Interviewer: The target is small ribosomal subunit protein uS9 from Candidatus Berkelbacteria: MIKEKYFQAIGRRKRSSALVKLSSGVGKLMINKKEIEAPDSAIILPLKLLGLEKKFDIMAQVKGGGIMSRKGAICLAIARALVKKDESNKPTLRKSGLLTRDQREKERKKPGLKRARRAPQWKKR

The starting design is a 65-residue minibinder: SVWEEIMKRFDEFVDELERIRAELREELGGGEEGEELIDEILDAMVDEKDAELDELVEEEELEEQ

Structure prediction before any mutation:
């Protein structure tokens, strides 16, 4: 018997964390063991952007936070899983802002992004 | 199953994230710079856990051979 291949990813948004299982399928979405027939477009936006919303089944387990941050966490987890499946998806998802917690953002803290921003100070002063 | 183990480790990890977040807020304060540093630390923890869970998926795939 051939086992199904799947991709997992974790997404975090504020106080919400989501675990996603991405597998080939027909577009089913389950969140916390409950099937969602008409998912909010915000959750499946990475799939819609790539035209894949009926090609994959998603199982998500989400904890913490409020409704909007949970949707964001799941969305990010789906985007990360899609990149694991096919790395060619990364430029498209990044350009659309669906991979917002990038490693480069952590390294690119600008000195002028403090409590009282003075953007002109590093350049002209 | 491997997926059930992944879900268990995820549940434990979320509890650990919240514990660490609370400790970091106590030490760093709730200012903008403190919250940015906390998010940076928690995001690094997520990346590390994600790689750990990927190892379990890879082991399952090798078992299928």
């Amino acid at each position: 018997m051939i086992k199904e291949k799947y991709f997992q990813a974790i997404g975090r948004r504020k106080r919400s964390s989501a675990l996603v299982k991405l597998s080939s399928g027909v577009g089913k979405l389950m969140i916390n063991k409950k099937e969602i027939e008409a998912p909010d477009s915000a959750i499946i936006l990475p799939l819609k952007l790539l035209g894949l919303e009926k090609k994959f089944d998603i199982m998500a387990q989400v904890k913490g936070g409020g409704i909007m941050s949970r949707k964001g966490a799941i969305c990010l987890a789906i985007a990360r899983a899609l990149v694991k499946k096919d790395e060619s998806n990364k430029p498209t998802l990044r350009k659309s802002g669906l991979l917002t917690r990038d490693q480069r953002e952590k390294e690119r803290k600008k000195p002028g992004l403090k409590r009282a921003r003075r953007a002109p100070q590093w350049k002209k002063r | 199953s491997v997926w059930e183990e992944i879900m268990k480790r995820f549940d434990e990890f979320v509890d650990e994230l919240e514990r660490i977040r609370a400790e970091l807020r106590e030490e760093l304060g709730g200012g903008e710079e403190g919250e940015e540093l906390i998010d940076e630390i928690l995001d690094a923890m997520v990346d590390e856990k994600d790689a750990e869970l990927d190892e379990l998926v890879e082991e399952e795939e090798l078992e299928e051979q």

Where do they meet?

Designer: Two binder helices lie across the target's strands. Binder Trp3 and Phe10 cover a patch around target Leu19, while binder aspartates pair with target Arg12, Lys63, Arg80, Lys84 and Arg101. Every structure here, and every gain, loss or neutral effect, is computed rather than measured.

Interviewer: The starting design is our reference until something beats it. Would you expect L17E, D47N and K49Y to destabilise the complex?

Designer: Yes, it is likely destabilised. Glu17 gains a salt bridge to target Arg12 and a hydrogen bond to target Ser17, which leucine only grazes. But Asn47 reduces a salt bridge with target Arg80 to a hydrogen bond, while Tyr49, like lysine, rests on target Ile10. No single mutation can be blamed.

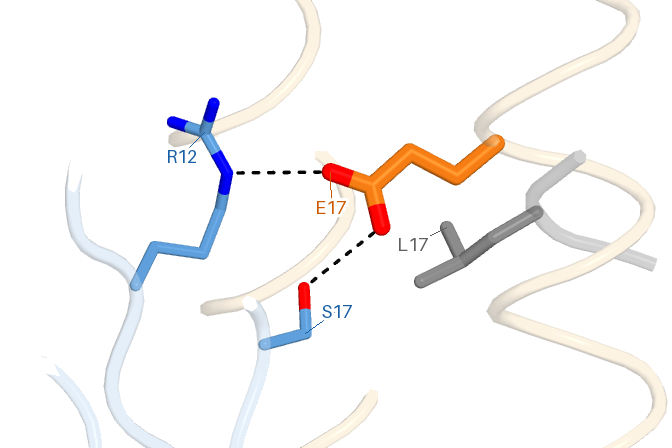
L17E beside target Arg12 and Ser17, with the old side chain gray, the new one orange and target residues blue. In every panel, a dashed line is a polar contact in that particular model; the discussion ignores those that don't recur across predictions.

Interviewer: After F10Y, D15Y and V57W, how well does it bind?

Designer: Probably far less well, with no reliable placement on the target. In the reference, Phe10 nestles among target Ile10, Ser17, Ala18, Leu19 and Gln61, Asp15 pairs with target Lys63, and Val57 meets target Tyr6. Added bulk or the lost charge could be responsible.

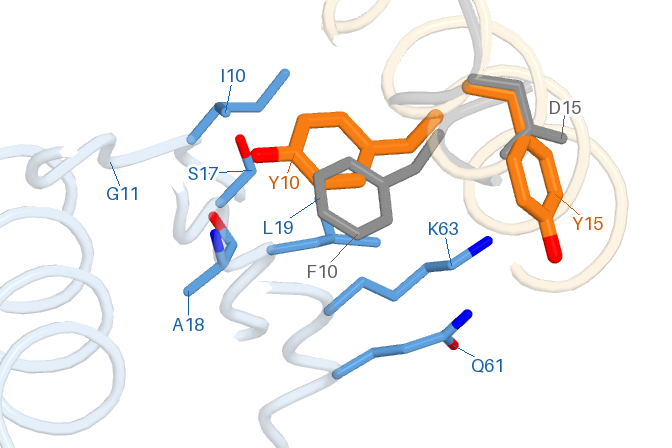
F10Y and D15Y laid onto the reference pose, near target Ile10, Leu19, Gln61 and Lys63.

Interviewer: So if I introduce D47W, does binding go down?

Designer: No, it is predicted to hold steady. Tryptophan lies against target Arg80 instead of forming a salt bridge, and ring packing may compensate for the lost charge. The reference keeps Asp47.

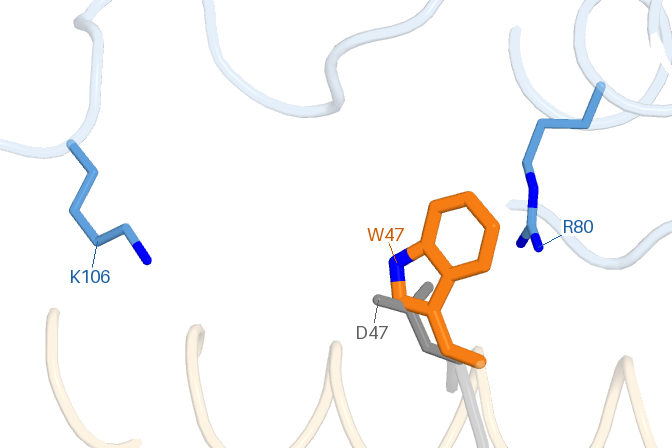
D47W with target Arg80 and Lys106.

Interviewer: With F10Y alone, is binding tightened or loosened?

Designer: Greatly loosened, by the look of the prediction, which finds no dependable bound arrangement. Tyrosine adds only a hydroxyl, so I infer that the site around target Ile10 and Leu19 lacks room or a hydrogen-bond partner for it. This mutation could by itself account for the loss with D15Y and V57W.

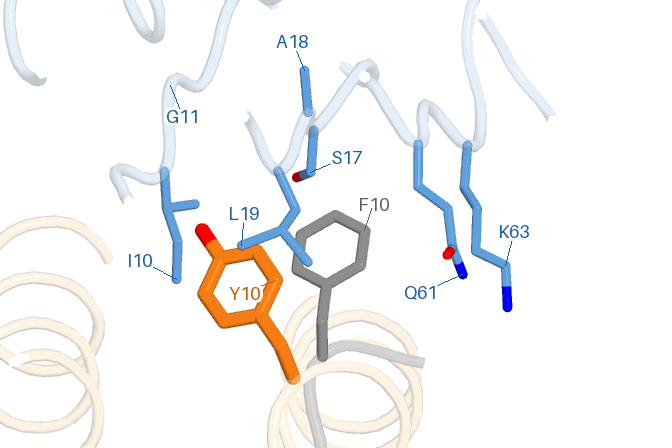
F10Y overlaid on the reference pose, among target Ile10, Ser17, Ala18, Leu19 and Gln61.

Interviewer: If the binder carried M7I, E18K and V57F, would binding get stronger?

Designer: No, it is expected to weaken sharply, and its placement becomes uncertain. In the reference, Met7 touches target Met59, Glu18 skims target Arg15, and Val57 meets target Tyr6. Lysine might repel that arginine, or either reshaped hydrophobic side chain might fit poorly.

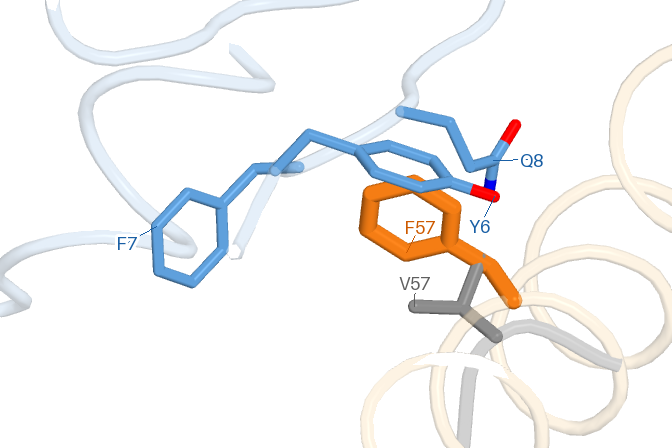
V57F laid onto the reference pose, by target Tyr6, Phe7 and Gln8.

Interviewer: Does the E61I variant bind less or more avidly than the reference?

Designer: About equally, as modelled. Isoleucine leans on target Lys5 just as glutamate does, suggesting that this contact needs no negative charge. The mutation is not kept.

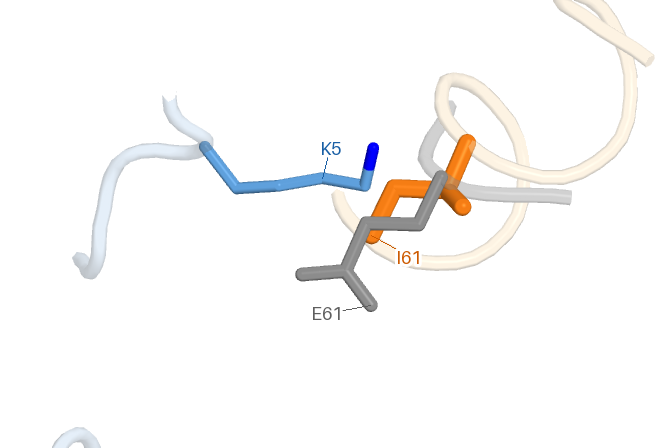
E61I next to target Lys5.

Interviewer: Would you expect K49R, D54F and E61K to destabilise the complex?

Designer: Yes, predicted stability falls. Arg49 preserves the contact with target Ile10. Phe54 still touches target Lys84, but loses aspartate's salt bridge to it and hydrogen bond to target Gln8. Lys61 leaves target Lys5 and just brushes target Tyr6. Removing two acids beside a basic surface plausibly hurts, though their effects aren't separated.

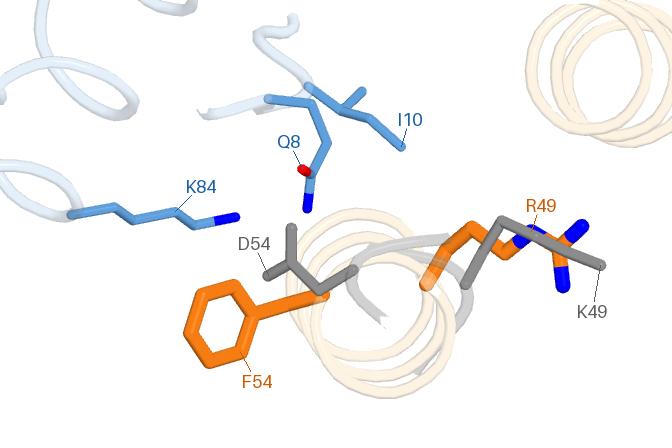
D54F and K49R with target Gln8, Ile10 and Lys84.

Interviewer: How well does it bind after E64S?

Designer: Probably better than before, and this becomes the reference. Glu64 rests against target Lys3, whereas serine has no lasting contact. Elsewhere, binder Asp47 gains a salt bridge to target Arg101, but some packing is lost and binder Asp39 nears the like-charged target Asp102. The contacts don't clearly explain the gain.

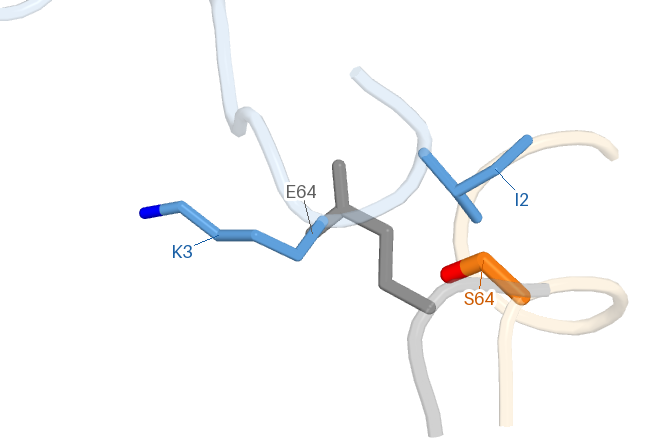
E64S near target Ile2 and Lys3.

Interviewer: So if I add W3F, does binding go down?

Designer: Yes, computed binding drops, so Trp3 stays. Phenylalanine still reaches target Tyr6, Leu19, Lys21 and Met59, but not Gln8. Binder Leu53 also loses touch with that glutamine, so the smaller ring may leave this patch less well covered.

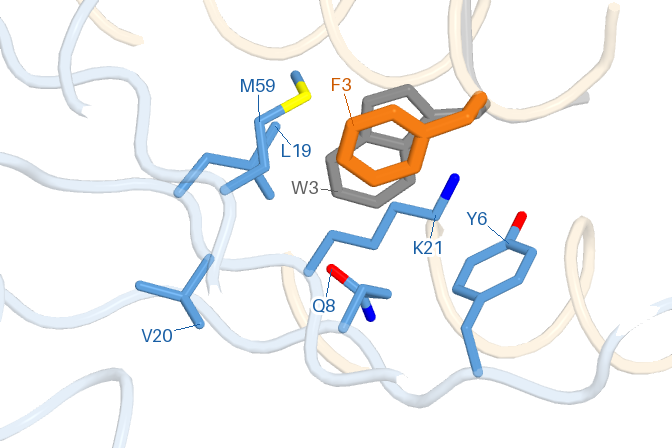
W3F among target Tyr6, Gln8, Leu19, Lys21 and Met59.

Interviewer: With L53N, E55R and E61Y, is binding tightened or loosened?

Designer: Tightened, going by the prediction. Leu53 lies against target Gln8 and Ile10; asparagine gives up the isoleucine but hydrogen-bonds to the glutamine, amide to amide. Position 55 has no persistent contact either way. Tyr61 stays against target Lys5, losing the salt bridge that Glu61 makes in the reference, while binder Glu58 picks one up. The credit belongs to the set, and all three join E64S in the new reference.

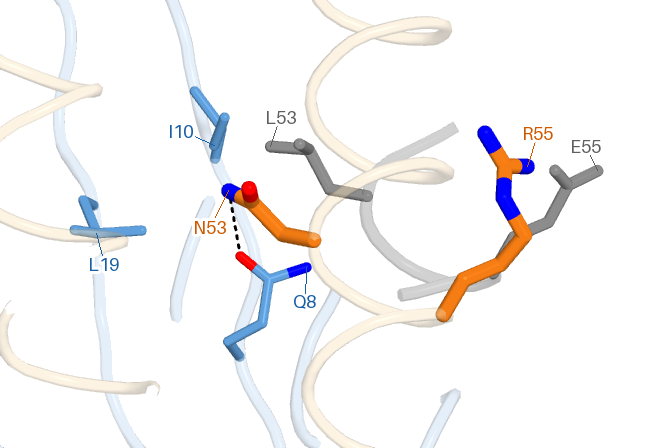
L53N and E55R, with target Gln8, Ile10 and Leu19.

Interviewer: If the binder carried F10K, would binding get stronger?

Designer: No, it is predicted to weaken drastically, with no convincing docked structure. Lysine would replace the ring between target Ile10 and Leu19 with a flexible, charged chain, presumably costly to bury on an already basic target.

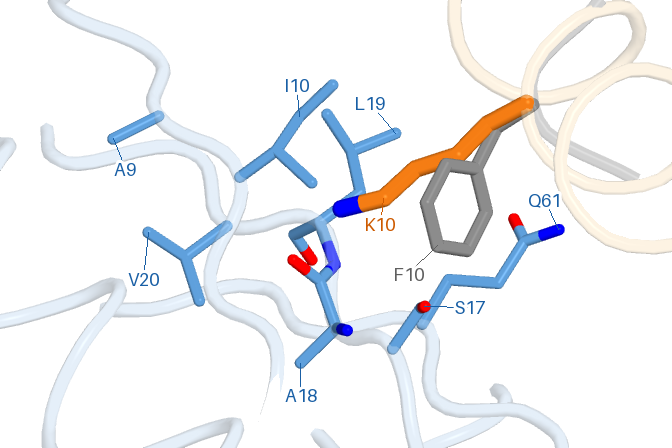
F10K overlaid on the reference pose, among target Ile10, Ser17, Leu19 and Gln61.

Interviewer: Can you tell me whether the L42M variant binds less or more avidly?

Designer: About equally, by computation. Both side chains lie along target Arg12, whose hydrocarbon stretch seems content with either. The reference retains leucine.

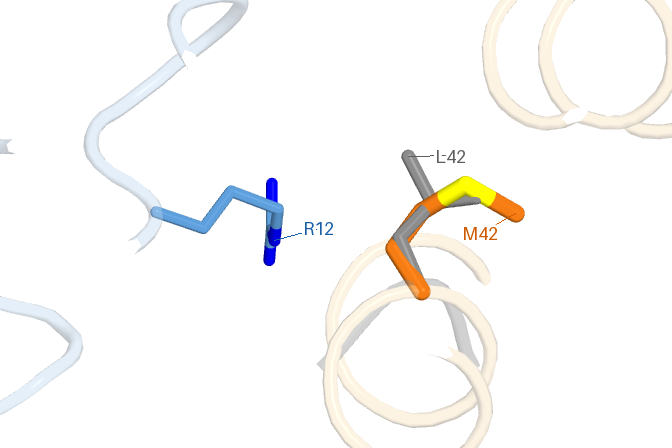
L42M beside target Arg12.

Interviewer: Would you expect D11P, R21K and E60R to destabilise the complex?

Designer: Yes, severely, and no trustworthy pose is predicted. In the reference, Asp11 forms a salt bridge with target Lys63, Arg21 hydrogen-bonds to the backbone of target Lys14, and Glu60 hydrogen-bonds to target Tyr6. Proline inside a helix is a natural suspect, since it lacks a backbone amide hydrogen, but this trial doesn't isolate it.

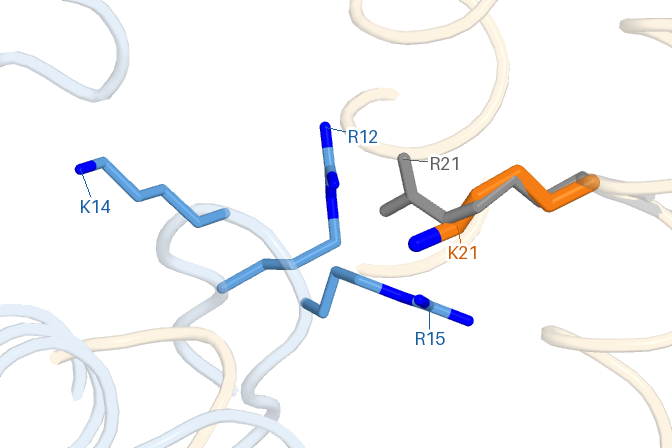
R21K laid onto the reference pose, near target Arg12, Lys14 and Arg15.

Interviewer: After E18Y, E33D and D47L, how well does it bind?

Designer: Much less well, according to the model, which cannot place it with confidence. The reference's Glu18 pairs with target Arg15, and its Asp47 with target Arg80 and Arg101; Glu33 has no regular partner. Losing those salt bridges together may be the cause. D47W is tolerated in the starting design, but there Asp47 pairs only with Arg80.

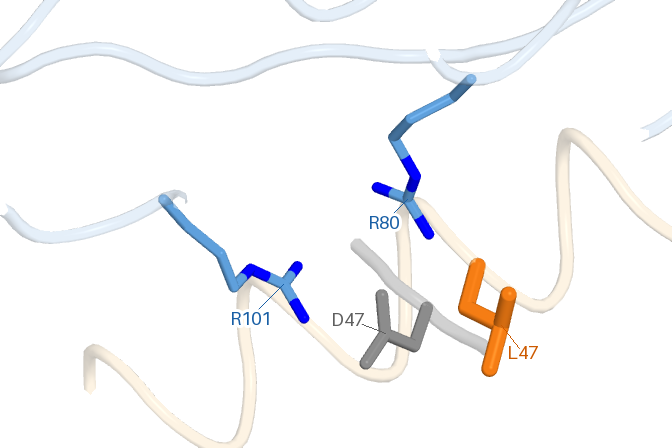
D47L overlaid on the reference pose, with target Arg80 and Arg101.

Interviewer: So if I introduce W3F, E40G and I41V, does binding go down?

Designer: No, modelled binding holds steady, and the reference stands. Phe3 keeps all of tryptophan's partners, position 40 remains without a stable contact, and Val41 loses isoleucine's contact with target Trp122. Here Trp3 already misses target Gln8, which may be why the smaller ring is now tolerated, although the accompanying mutations could mask a cost.

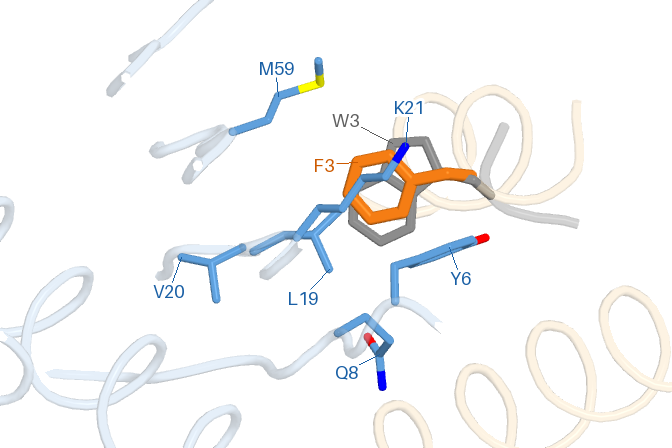
W3F with target Tyr6, Gln8, Leu19, Val20, Lys21 and Met59.

Interviewer: With F10G, D11L and D54V, is binding tightened or loosened?

Designer: Loosened a great deal in the prediction, and the binder shifts. Of phenylalanine's contacts, Gly10 keeps only a faint one with target Leu19. Leu11 and Val54 still touch target Lys63 and Lys84, respectively, but cannot form salt bridges, and position 54 loses its hydrogen bond to target Gln8. Both lost packing and lost charge may contribute.

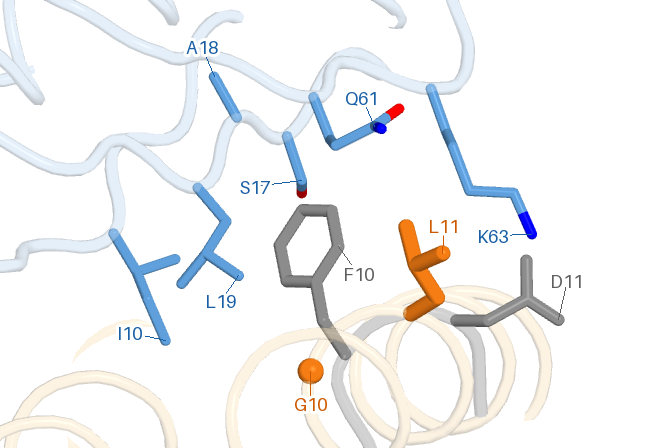
F10G and D11L with target Ile10, Leu19, Gln61 and Lys63.

Interviewer: Which design comes out best overall?

Designer: The one carrying L53N, E55R, E61Y and E64S. It is predicted to bind far better than the start, with a confidently modelled interface: SVWEEIMKRFDEFVDELERIRAELREELGGGEEGEELIDEILDAMVDEKDAENDRLVEEEYLESQ

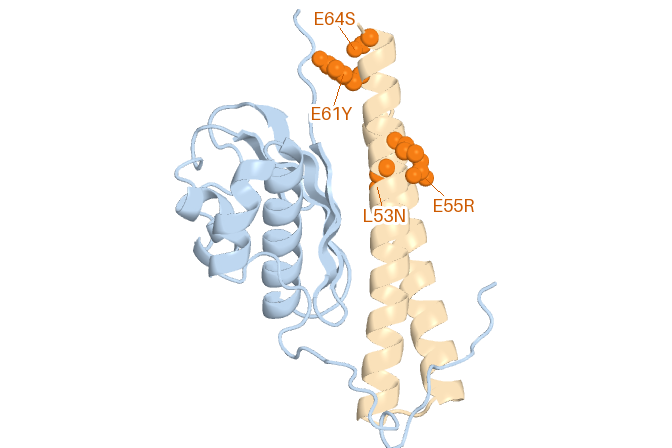
The whole final complex, with the target pale blue, the binder pale orange and side chains that differ from the start as orange spheres.

Interviewer: What does this target want from a binder?

Designer: Above all, the predictions favor phenylalanine at binder position 10, against target Ile10 and Leu19. Beside it they favor an aromatic residue at 3, with tryptophan the safer choice.

Around that core, they favor acids facing the target's basic residues: binder Asp11 and Asp15 at Lys63, Glu18 at Arg15, Asp39 and Asp43 at Arg12, and Asp47, Asp50 and Asp54 along Arg101, Arg80 and Lys84. That advice rests on contacts and combined mutations, so each acid's share is uncertain. Serine is preferred to glutamate at binder position 64, and Asn53, Arg55 and Tyr61 are favored as a group. Positions 42 and 61 accept other side chains that preserve their packing.

The predictions argue against removing several interface acids at once, probably against proline within the first helix, and most clearly against a hydroxyl or positive charge at position 10.